The target is a MerR family transcriptional regulator from Deinococcus: MSAPIPLSIQEAAARLGVSPHTLRYYDREGLLDVPRASGGERRYSERELTLLRFLLHLRGTGMGMAGLRAYMALVREGEHTAPERRALLVAHEREVEARLLELQADLGAIRAKIARYDAHLGCDGAPARPVLDGPVLAAQRAAPPEVNA

The starting design is a minibinder of 63 residues: GPSRPVLEAALRVFQRVGYNPEGLRTPDDVARYFRSQGVRTLREAVAFAERVAAEMALRQPDA

Predicted structure:
């Protein structure tokens, strides 16, 4: 059951899947100017939640606090900074893609080792696949990258 | 073709796993090599790097 907007910091943290400590940290670091009610408590509207969800994507993909600050400074400056914001995000996208390549390559190496252990331990050698020829599949699995153009 | 950060990442993977078919030393070398192998997109570069890392991992008898 979700509370109605605007949310308290506790409710916003729960909605976003983070701790309230994370939201307090972002507030302390000046990333967002979160509106306050007359009693001084923070009020998280749909605008703040939308911005925070995006900042969490940027953080989760490796953008440091300096980058988050630079992005939010452009947001605060106004709509005319959209081209600069786009350029910042494109550069970040390229960095994330580079890390994705490395992670996928490492996963490939891990999977190859798992398959080797399965073959040695007999976990995958059961005669449950009578229609498949092992030599063909083994050759395909072990083949190096093609060097011919 | 793949961006410079992606080419740099591929080079790091190749170096780490000991894959160096043509003495690749720079991201531009990797770009040239990828073109010779028909690797033109990010997806193709990722798949190529994955295949290389898997193949090289199988060449280590004690690892």
């Amino acid at each position: 059951m979700s509370a109605p907007i605007p949310l308290s910091i506790q409710e916003a943290a729960a909605r976003l899947g983070v701790s309230p400590h994370t939201l307090r940290y972002y507030d302390r670091e000046g990333l967002l100017d979160v509106p306050r009610a007359s009693g001084g408590e923070r009020r998280y509207s749909e605008r703040e939640l939308t911005l925070l969800r995006f900042l969490l994507h940027l953080r989760g993909t490796g953008m440091g606090m300096a980058g988050l600050r630079a992005y939010m400074a452009l947001v605060r400056e106004g709509e005319h900074t959209a081209p600069e914001r786009r350029a910042l995000l494109v550069a970040h996208e390229r960095e994330v893609e580079a890390r994705l390549l490395e992670l996928q390559a490492d996963l490939g190496a891990i999977r190859a080792k798992i398959a080797r252990y399965d073959a040695h331990l007999g976990c995958d050698g059961a005669p449950a696949r009578p229609v498949l020829d092992g030599p063909v599949l083994a050759a395909q699995r072990a083949a190096p990258p093609e060097v011919n153009a | 073709g793949p961006s410079r950060p992606v080419l740099e990442a591929a080079l790091r993977v190749f170096q780490r796993v000991g894959y160096n078919p043509e003495g690749l030393r720079t991201p531009d070398d990797v770009a040239r090599y990828f073109r010779s192998q028909g690797v033109r997109t990010l997806r193709e570069a990722v798949a190529f790097a994955e295949r290389v890392a898997a193949e090289m991992a199988l060449r280590q008898p004690d690892a």

The site is a helical stretch of the target from Arg94 to Arg116, where Leu101 and several alanines lie among charged side chains. The binder meets it with its first and third helices. All structures and outcomes here are computed, and none is measured. Each step is compared with the best design so far, called the reference.

## Step 1: Position 48

The binder with phenylalanine 48 changed to proline is predicted to bind far less avidly than the reference. Phe48, in the third helix, rests against the target's Pro145, and the variant has no reliable bound arrangement. Proline lacks the backbone hydrogen a helix needs, so a damaged helix may matter more than the lost ring. Phe48 stays.

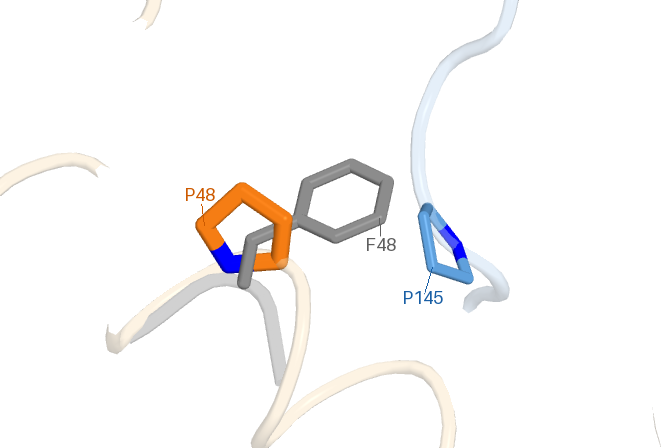
Phenylalanine 48 to proline, overlaid on the reference pose, with the old side chain gray, the new one orange and the target's Pro145 blue. These views use one predicted model apiece and draw its polar contacts as dashes; some don't hold up in repeat predictions, and the text doesn't count them.

## Step 2: Positions 13, 36 and 57

If valine 13 goes to asparagine, serine 36 to methionine and alanine 57 to leucine, predicted binding is far worse. In the reference, Val13 sits against the target's Glu102 and Ala105, Ala57 meets its Ala109, and Ser36 has no lasting contact. The variant finds no convincing fit and is dropped. Polarity at 13 or crowding at 57 could be responsible.

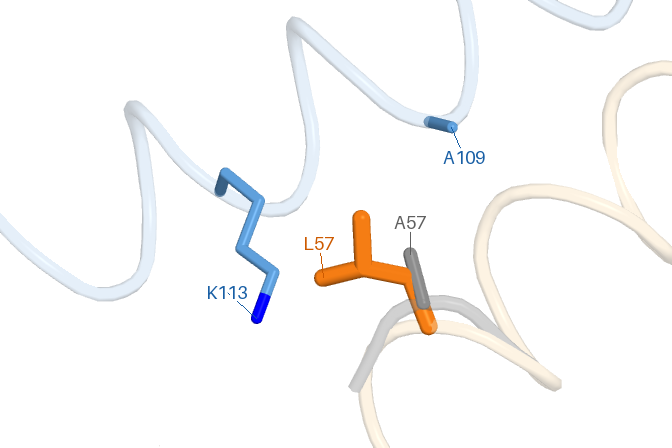
Alanine 57 to leucine, overlaid on the reference pose beside the target's Ala109 and Lys113.

## Step 3: Position 6

Think of valine 6 to serine as a predicted downgrade. Val6, in the first helix, leans on the target's Glu97, whereas serine only grazes that area. The binder shifts, and its Ala9 loses contact with the target's Glu102. Serine is probably too small to fill the space, and valine is retained.

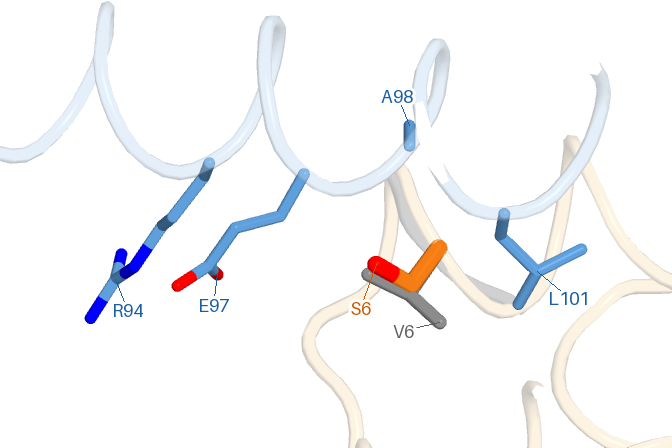
Valine 6 to serine among the target's Arg94, Glu97, Ala98 and Leu101.

## Step 4: Position 42

With leucine 42 changed to phenylalanine, the target is expected to find the binder a tighter partner. Leu42, in the third helix, contacts the target's Glu97. In a shifted pose, Phe42 keeps that contact and also reaches the target's Leu100, so the broad ring plausibly covers more nonpolar surface. This design becomes the reference.

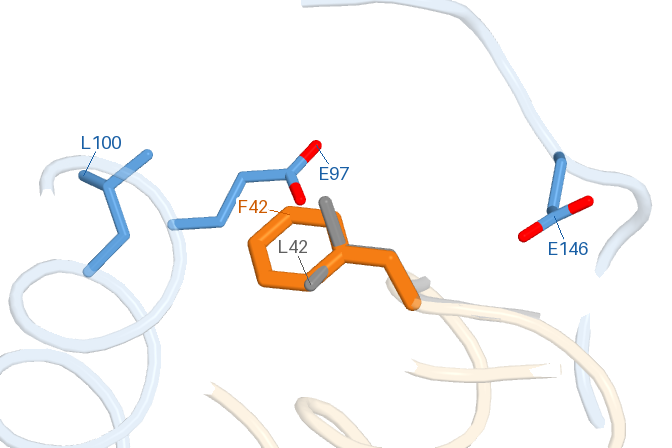
Leucine 42 to phenylalanine, with the target's Glu97, Leu100 and Glu146.

## Step 5: Position 43

Arginine 43 to asparagine seems not to matter for predicted binding. Neither side chain engages the target steadily from this spot on the third helix. The binder moves and its Gln60 loses a backbone hydrogen bond with the target's Arg116, at no evident cost. The reference stands.

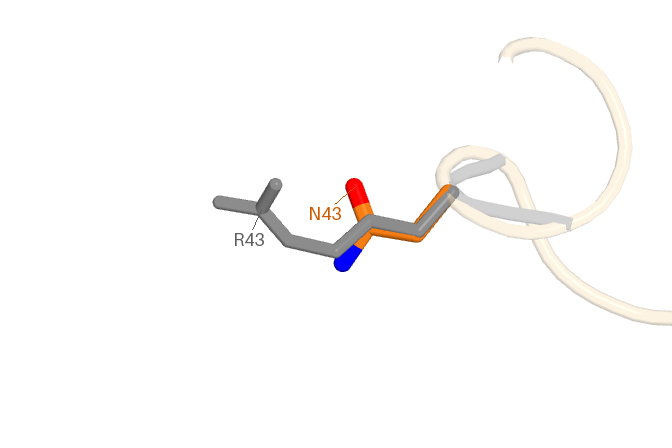
Arginine 43 to asparagine, with no target residue near enough to show.

## Step 6: Positions 9, 16 and 53

Following alanine 9 to glycine, arginine 16 to glycine and alanine 53 to glycine, computed affinity decreases. Ala9 fits against the target's Ala98 and Glu102, and Ala53 against its Ala105, but the glycines hardly reach the surface. Arg16's salt bridges to the target's Glu102 and Asp106 also vanish.

New contacts, including a salt bridge from the binder's Glu50 to the target's Arg111, do not compensate. Lost packing, lost charge pairing and more flexible helices could all contribute, and the set is discarded.

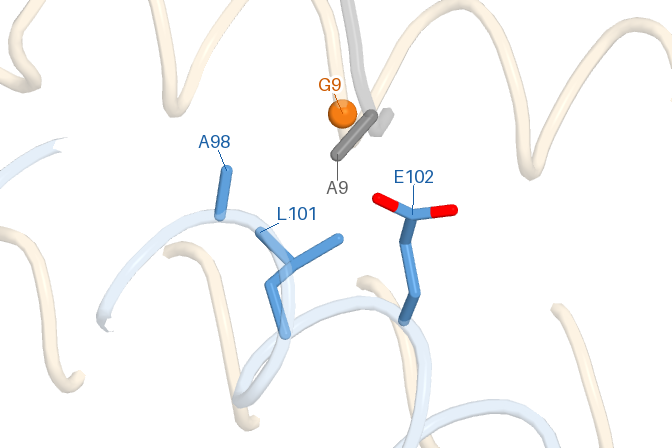
Alanine 9 to glycine opposite the target's Ala98, Leu101 and Glu102.

## Step 7: Positions 9, 16 and 58

The binder with alanine 9 to glycine, arginine 16 to glutamine and leucine 58 to arginine is expected to bind less avidly. Gly9 again only skims the target, and neutral Gln16 cannot replace the salt bridges. In the third helix, Arg58 keeps a backbone hydrogen bond with the target's Arg116 but gives up leucine's contact with Ala112. The overlap with step 6 points toward positions 9 and 16 without separating them. Nothing is carried forward.

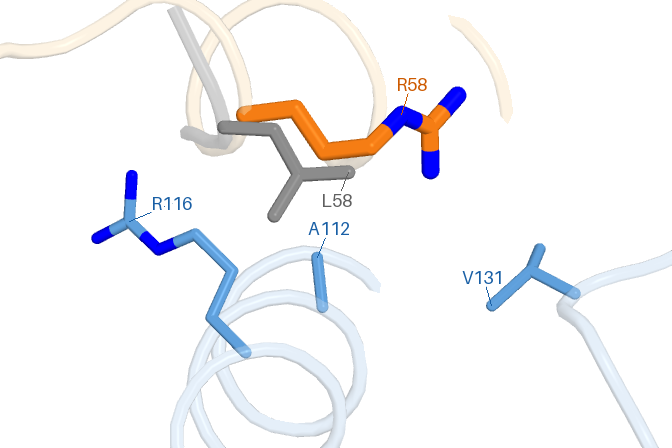
Leucine 58 to arginine near the target's Ala112, Arg116 and Val131.

## Step 8: Position 10

If alanine 10 goes to threonine, the binder is predicted to bind about equally well. Ala10, in the first helix, lies against the target's Leu101, which threonine touches only lightly. The branched, more polar side chain appears tolerated but offers no gain, so alanine stays.

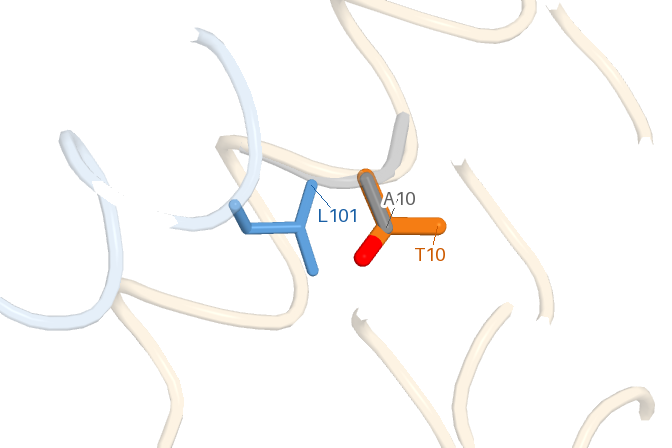
Alanine 10 to threonine beside the target's Leu101.

## Step 9: Position 55

Think of glutamate 55 to glutamine as neutral for modelled binding. Glu55, in the third helix, contacts the target's Leu132, outside the main site. The pose shifts and Gln55 has no stable partner, which suggests that neither the charge nor this outlying contact matters much. The reference is unchanged.

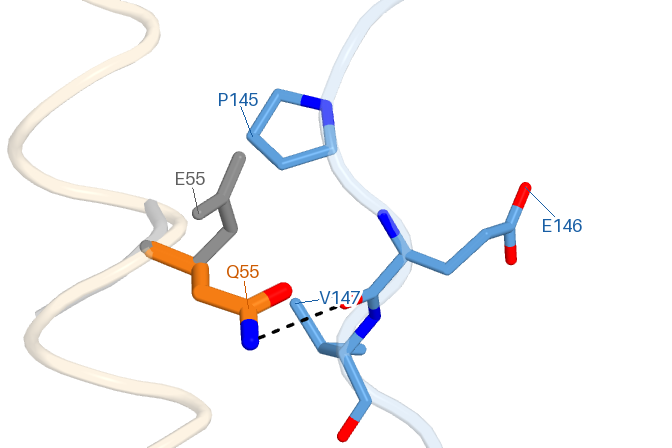
Glutamate 55 to glutamine, with the target's Pro145, Glu146 and Val147.

## Step 10: Positions 12, 21 and 59

With arginine 12 to methionine, proline 21 to leucine and arginine 59 to isoleucine, the target is predicted to find the binder much the same partner. The target's Glu102 loses its salt bridges to binder positions 12 and 16. Meanwhile Leu21, in a loop, and Ile59, in the third helix, gain contacts with the target's Ala139 and Leu132, respectively. Gains and losses may cancel, or each may be small. None of the replacements is kept.

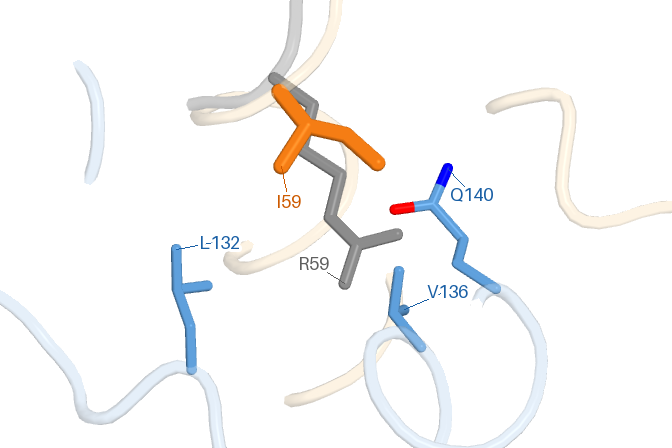
Arginine 59 to isoleucine near the target's Leu132, Val136 and Gln140.

## Step 11: Positions 13, 38 and 53

Combining valine 13 to leucine, glycine 38 to asparagine and alanine 53 to valine seems to hurt predicted binding badly. No dependable pose emerges, and the variant is dropped. Val13 and Ala53 both press on the target's Ala105, so enlarging them may push the helices off the site. Gly38 has no steady contact, although replacing it could disturb its loop.

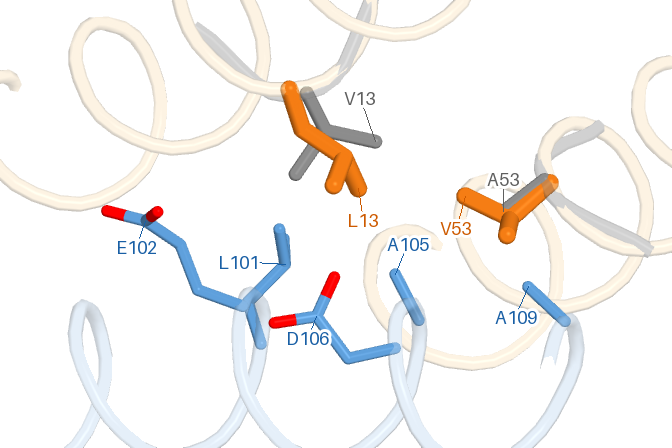
Valine 13 to leucine and alanine 53 to valine, overlaid on the reference pose by the target's Leu101, Glu102, Ala105, Asp106 and Ala109.

## Step 12: Position 6 again

Following valine 6 to alanine, predicted affinity falls. Alanine loses valine's hold on the target's Glu97 and merely brushes Ala98 and Leu101 as the binder shifts. Since polar serine and nonpolar alanine both fall short, missing bulk is the likelier explanation. Val6 remains.

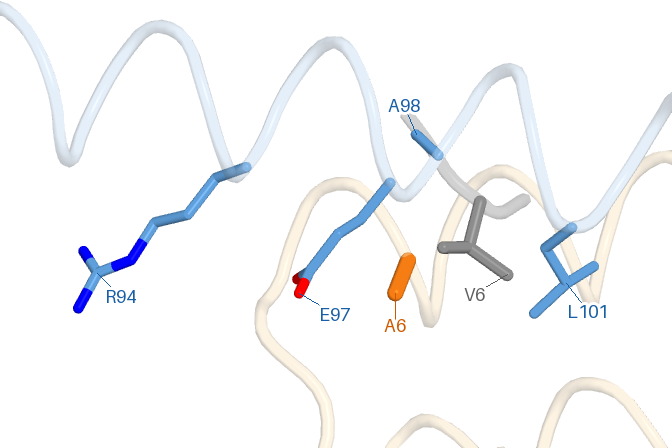
Valine 6 to alanine among the target's Arg94, Glu97, Ala98 and Leu101.

## Step 13: Position 37

The binder with glutamine 37 changed to asparagine is expected to bind about as avidly as the reference. Gln37, in the second helix, has only a glancing contact with the target's Pro135. The shorter asparagine loses it, but there is apparently little to lose. The reference holds.

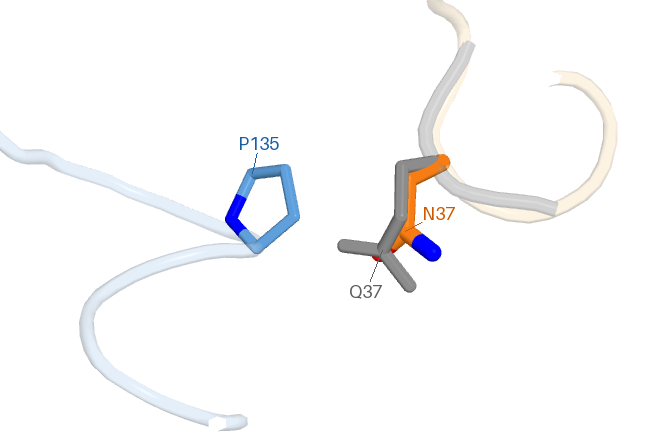
Glutamine 37 to asparagine near the target's Pro135.

## Step 14: Positions 42, 43 and 60

If phenylalanine 42 goes to tryptophan, arginine 43 to tyrosine and glutamine 60 to alanine, computed binding stays about level. Trp42 still covers the target's Glu97 and Leu100 and adds a hydrogen bond to the Glu97 backbone. Tyr43 finds no steady partner, and Ala60, in a loop, loses the backbone hydrogen bond with the target's Arg116. A larger ring seems to fit at 42, but this combination is not adopted.

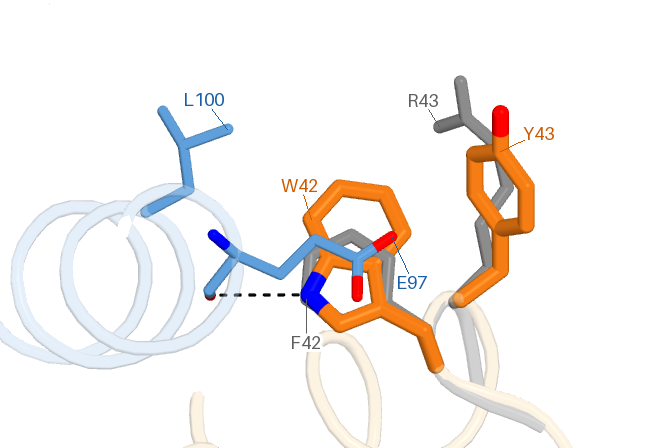
Phenylalanine 42 to tryptophan and arginine 43 to tyrosine, with the target's Glu97 and Leu100.

## Step 15: Positions 33, 42 and 62

Think of tyrosine 33 to phenylalanine, phenylalanine 42 to lysine and aspartate 62 to tryptophan as a large predicted downgrade. Lys42 forms a salt bridge with the target's Glu97 but no longer reaches Leu100. Trp62, in the binder's tail, trades aspartate's salt bridge with the target's Lys113 for packing against Arg116, Tyr117 and His120. Position 33 stays out of steady contact.

Losing the ring at 42 may contribute, but the contacts do not explain so large a fall. The set is rejected.

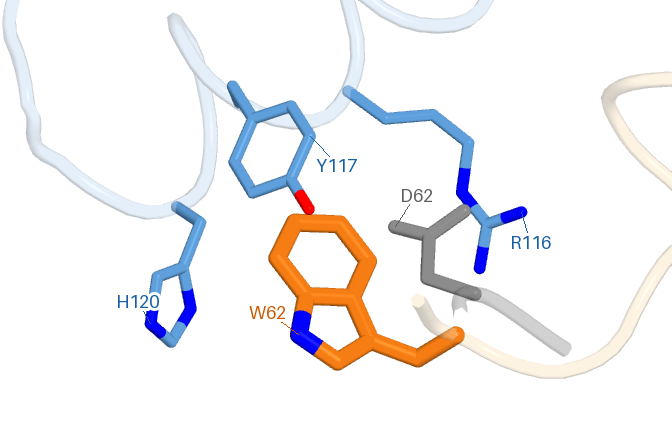
Aspartate 62 to tryptophan beside the target's Arg116, Tyr117 and His120.

## Step 16: Positions 42, 43 and 62

With phenylalanine 42 to tyrosine, arginine 43 to glutamate and aspartate 62 to arginine, the target is expected to find the binder a tighter partner. In a shifted pose, Tyr42 lies against the target's Glu97 and hydrogen bonds to its backbone, though the Leu100 contact is gone. Glu43 has no lasting contact, and Arg62 gives up the salt bridge to the target's Lys113, only grazing Arg116.

Tyrosine offers both a ring and a hydrogen bond donor, which may help. Yet Trp42 bonds to the same backbone in step 14 without a net gain, so no single replacement can take the credit. All three are kept.

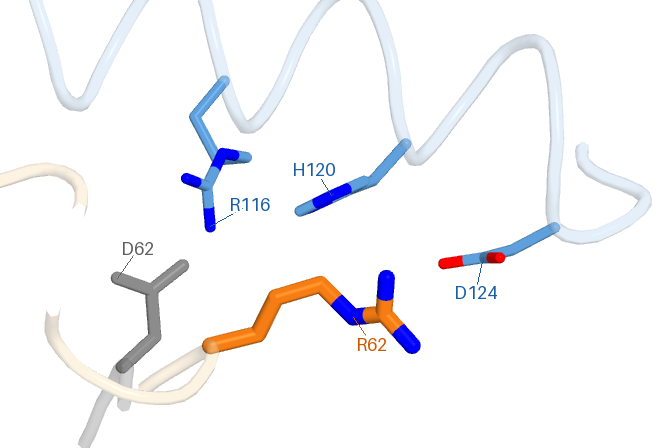
Aspartate 62 to arginine near the target's Arg116, His120 and Asp124.

## The resulting design

The best design comes from step 16: GPSRPVLEAALRVFQRVGYNPEGLRTPDDVARYFRSQGVRTYEEAVAFAERVAAEMALRQPRA

It differs from the start by Tyr42, Glu43 and Arg62. It is predicted to bind far better than the starting design, and its interface is modelled with confidence.

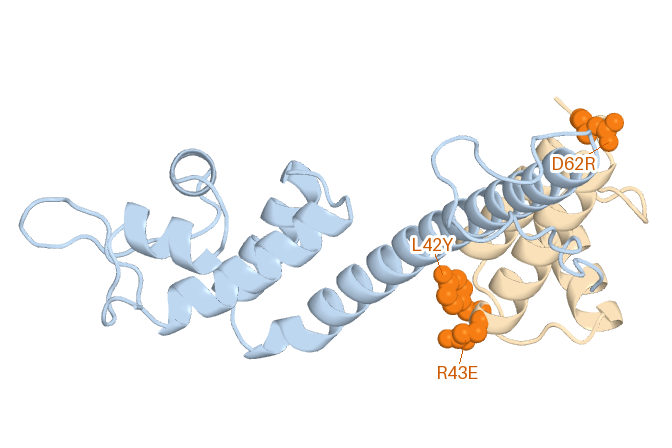
The final complex, with the target pale blue, the binder pale orange and side chains that differ from the start as orange spheres.

## What this target wants

The predictions favor two helices with compact nonpolar side chains against the target's Leu101 and nearby alanines. The binder's Ala9, Ala10, Val13, Val46, Ala49, Ala53 and Ala57 form this face, flanked by Val6 and Leu58. Along its edges, the binder's Arg12 and Arg16 pair with the target's acidic patch at Glu102 and Asp106, and its Glu50 hydrogen bonds to the target's Gln104.

At binder position 42 they favor an aromatic ring beside the target's Glu97: phenylalanine helps on its own, and tyrosine features in the best combination. Positions 10, 37, 43 and 55 tolerate the single replacements tried.

The predictions argue against shrinking Val6 or placing proline at 48. Less directly, because those replacements come in groups, they disfavor glycine on the contact face, removing Arg16, lysine at 42, and larger or polar side chains facing the target's Ala105 and Ala109.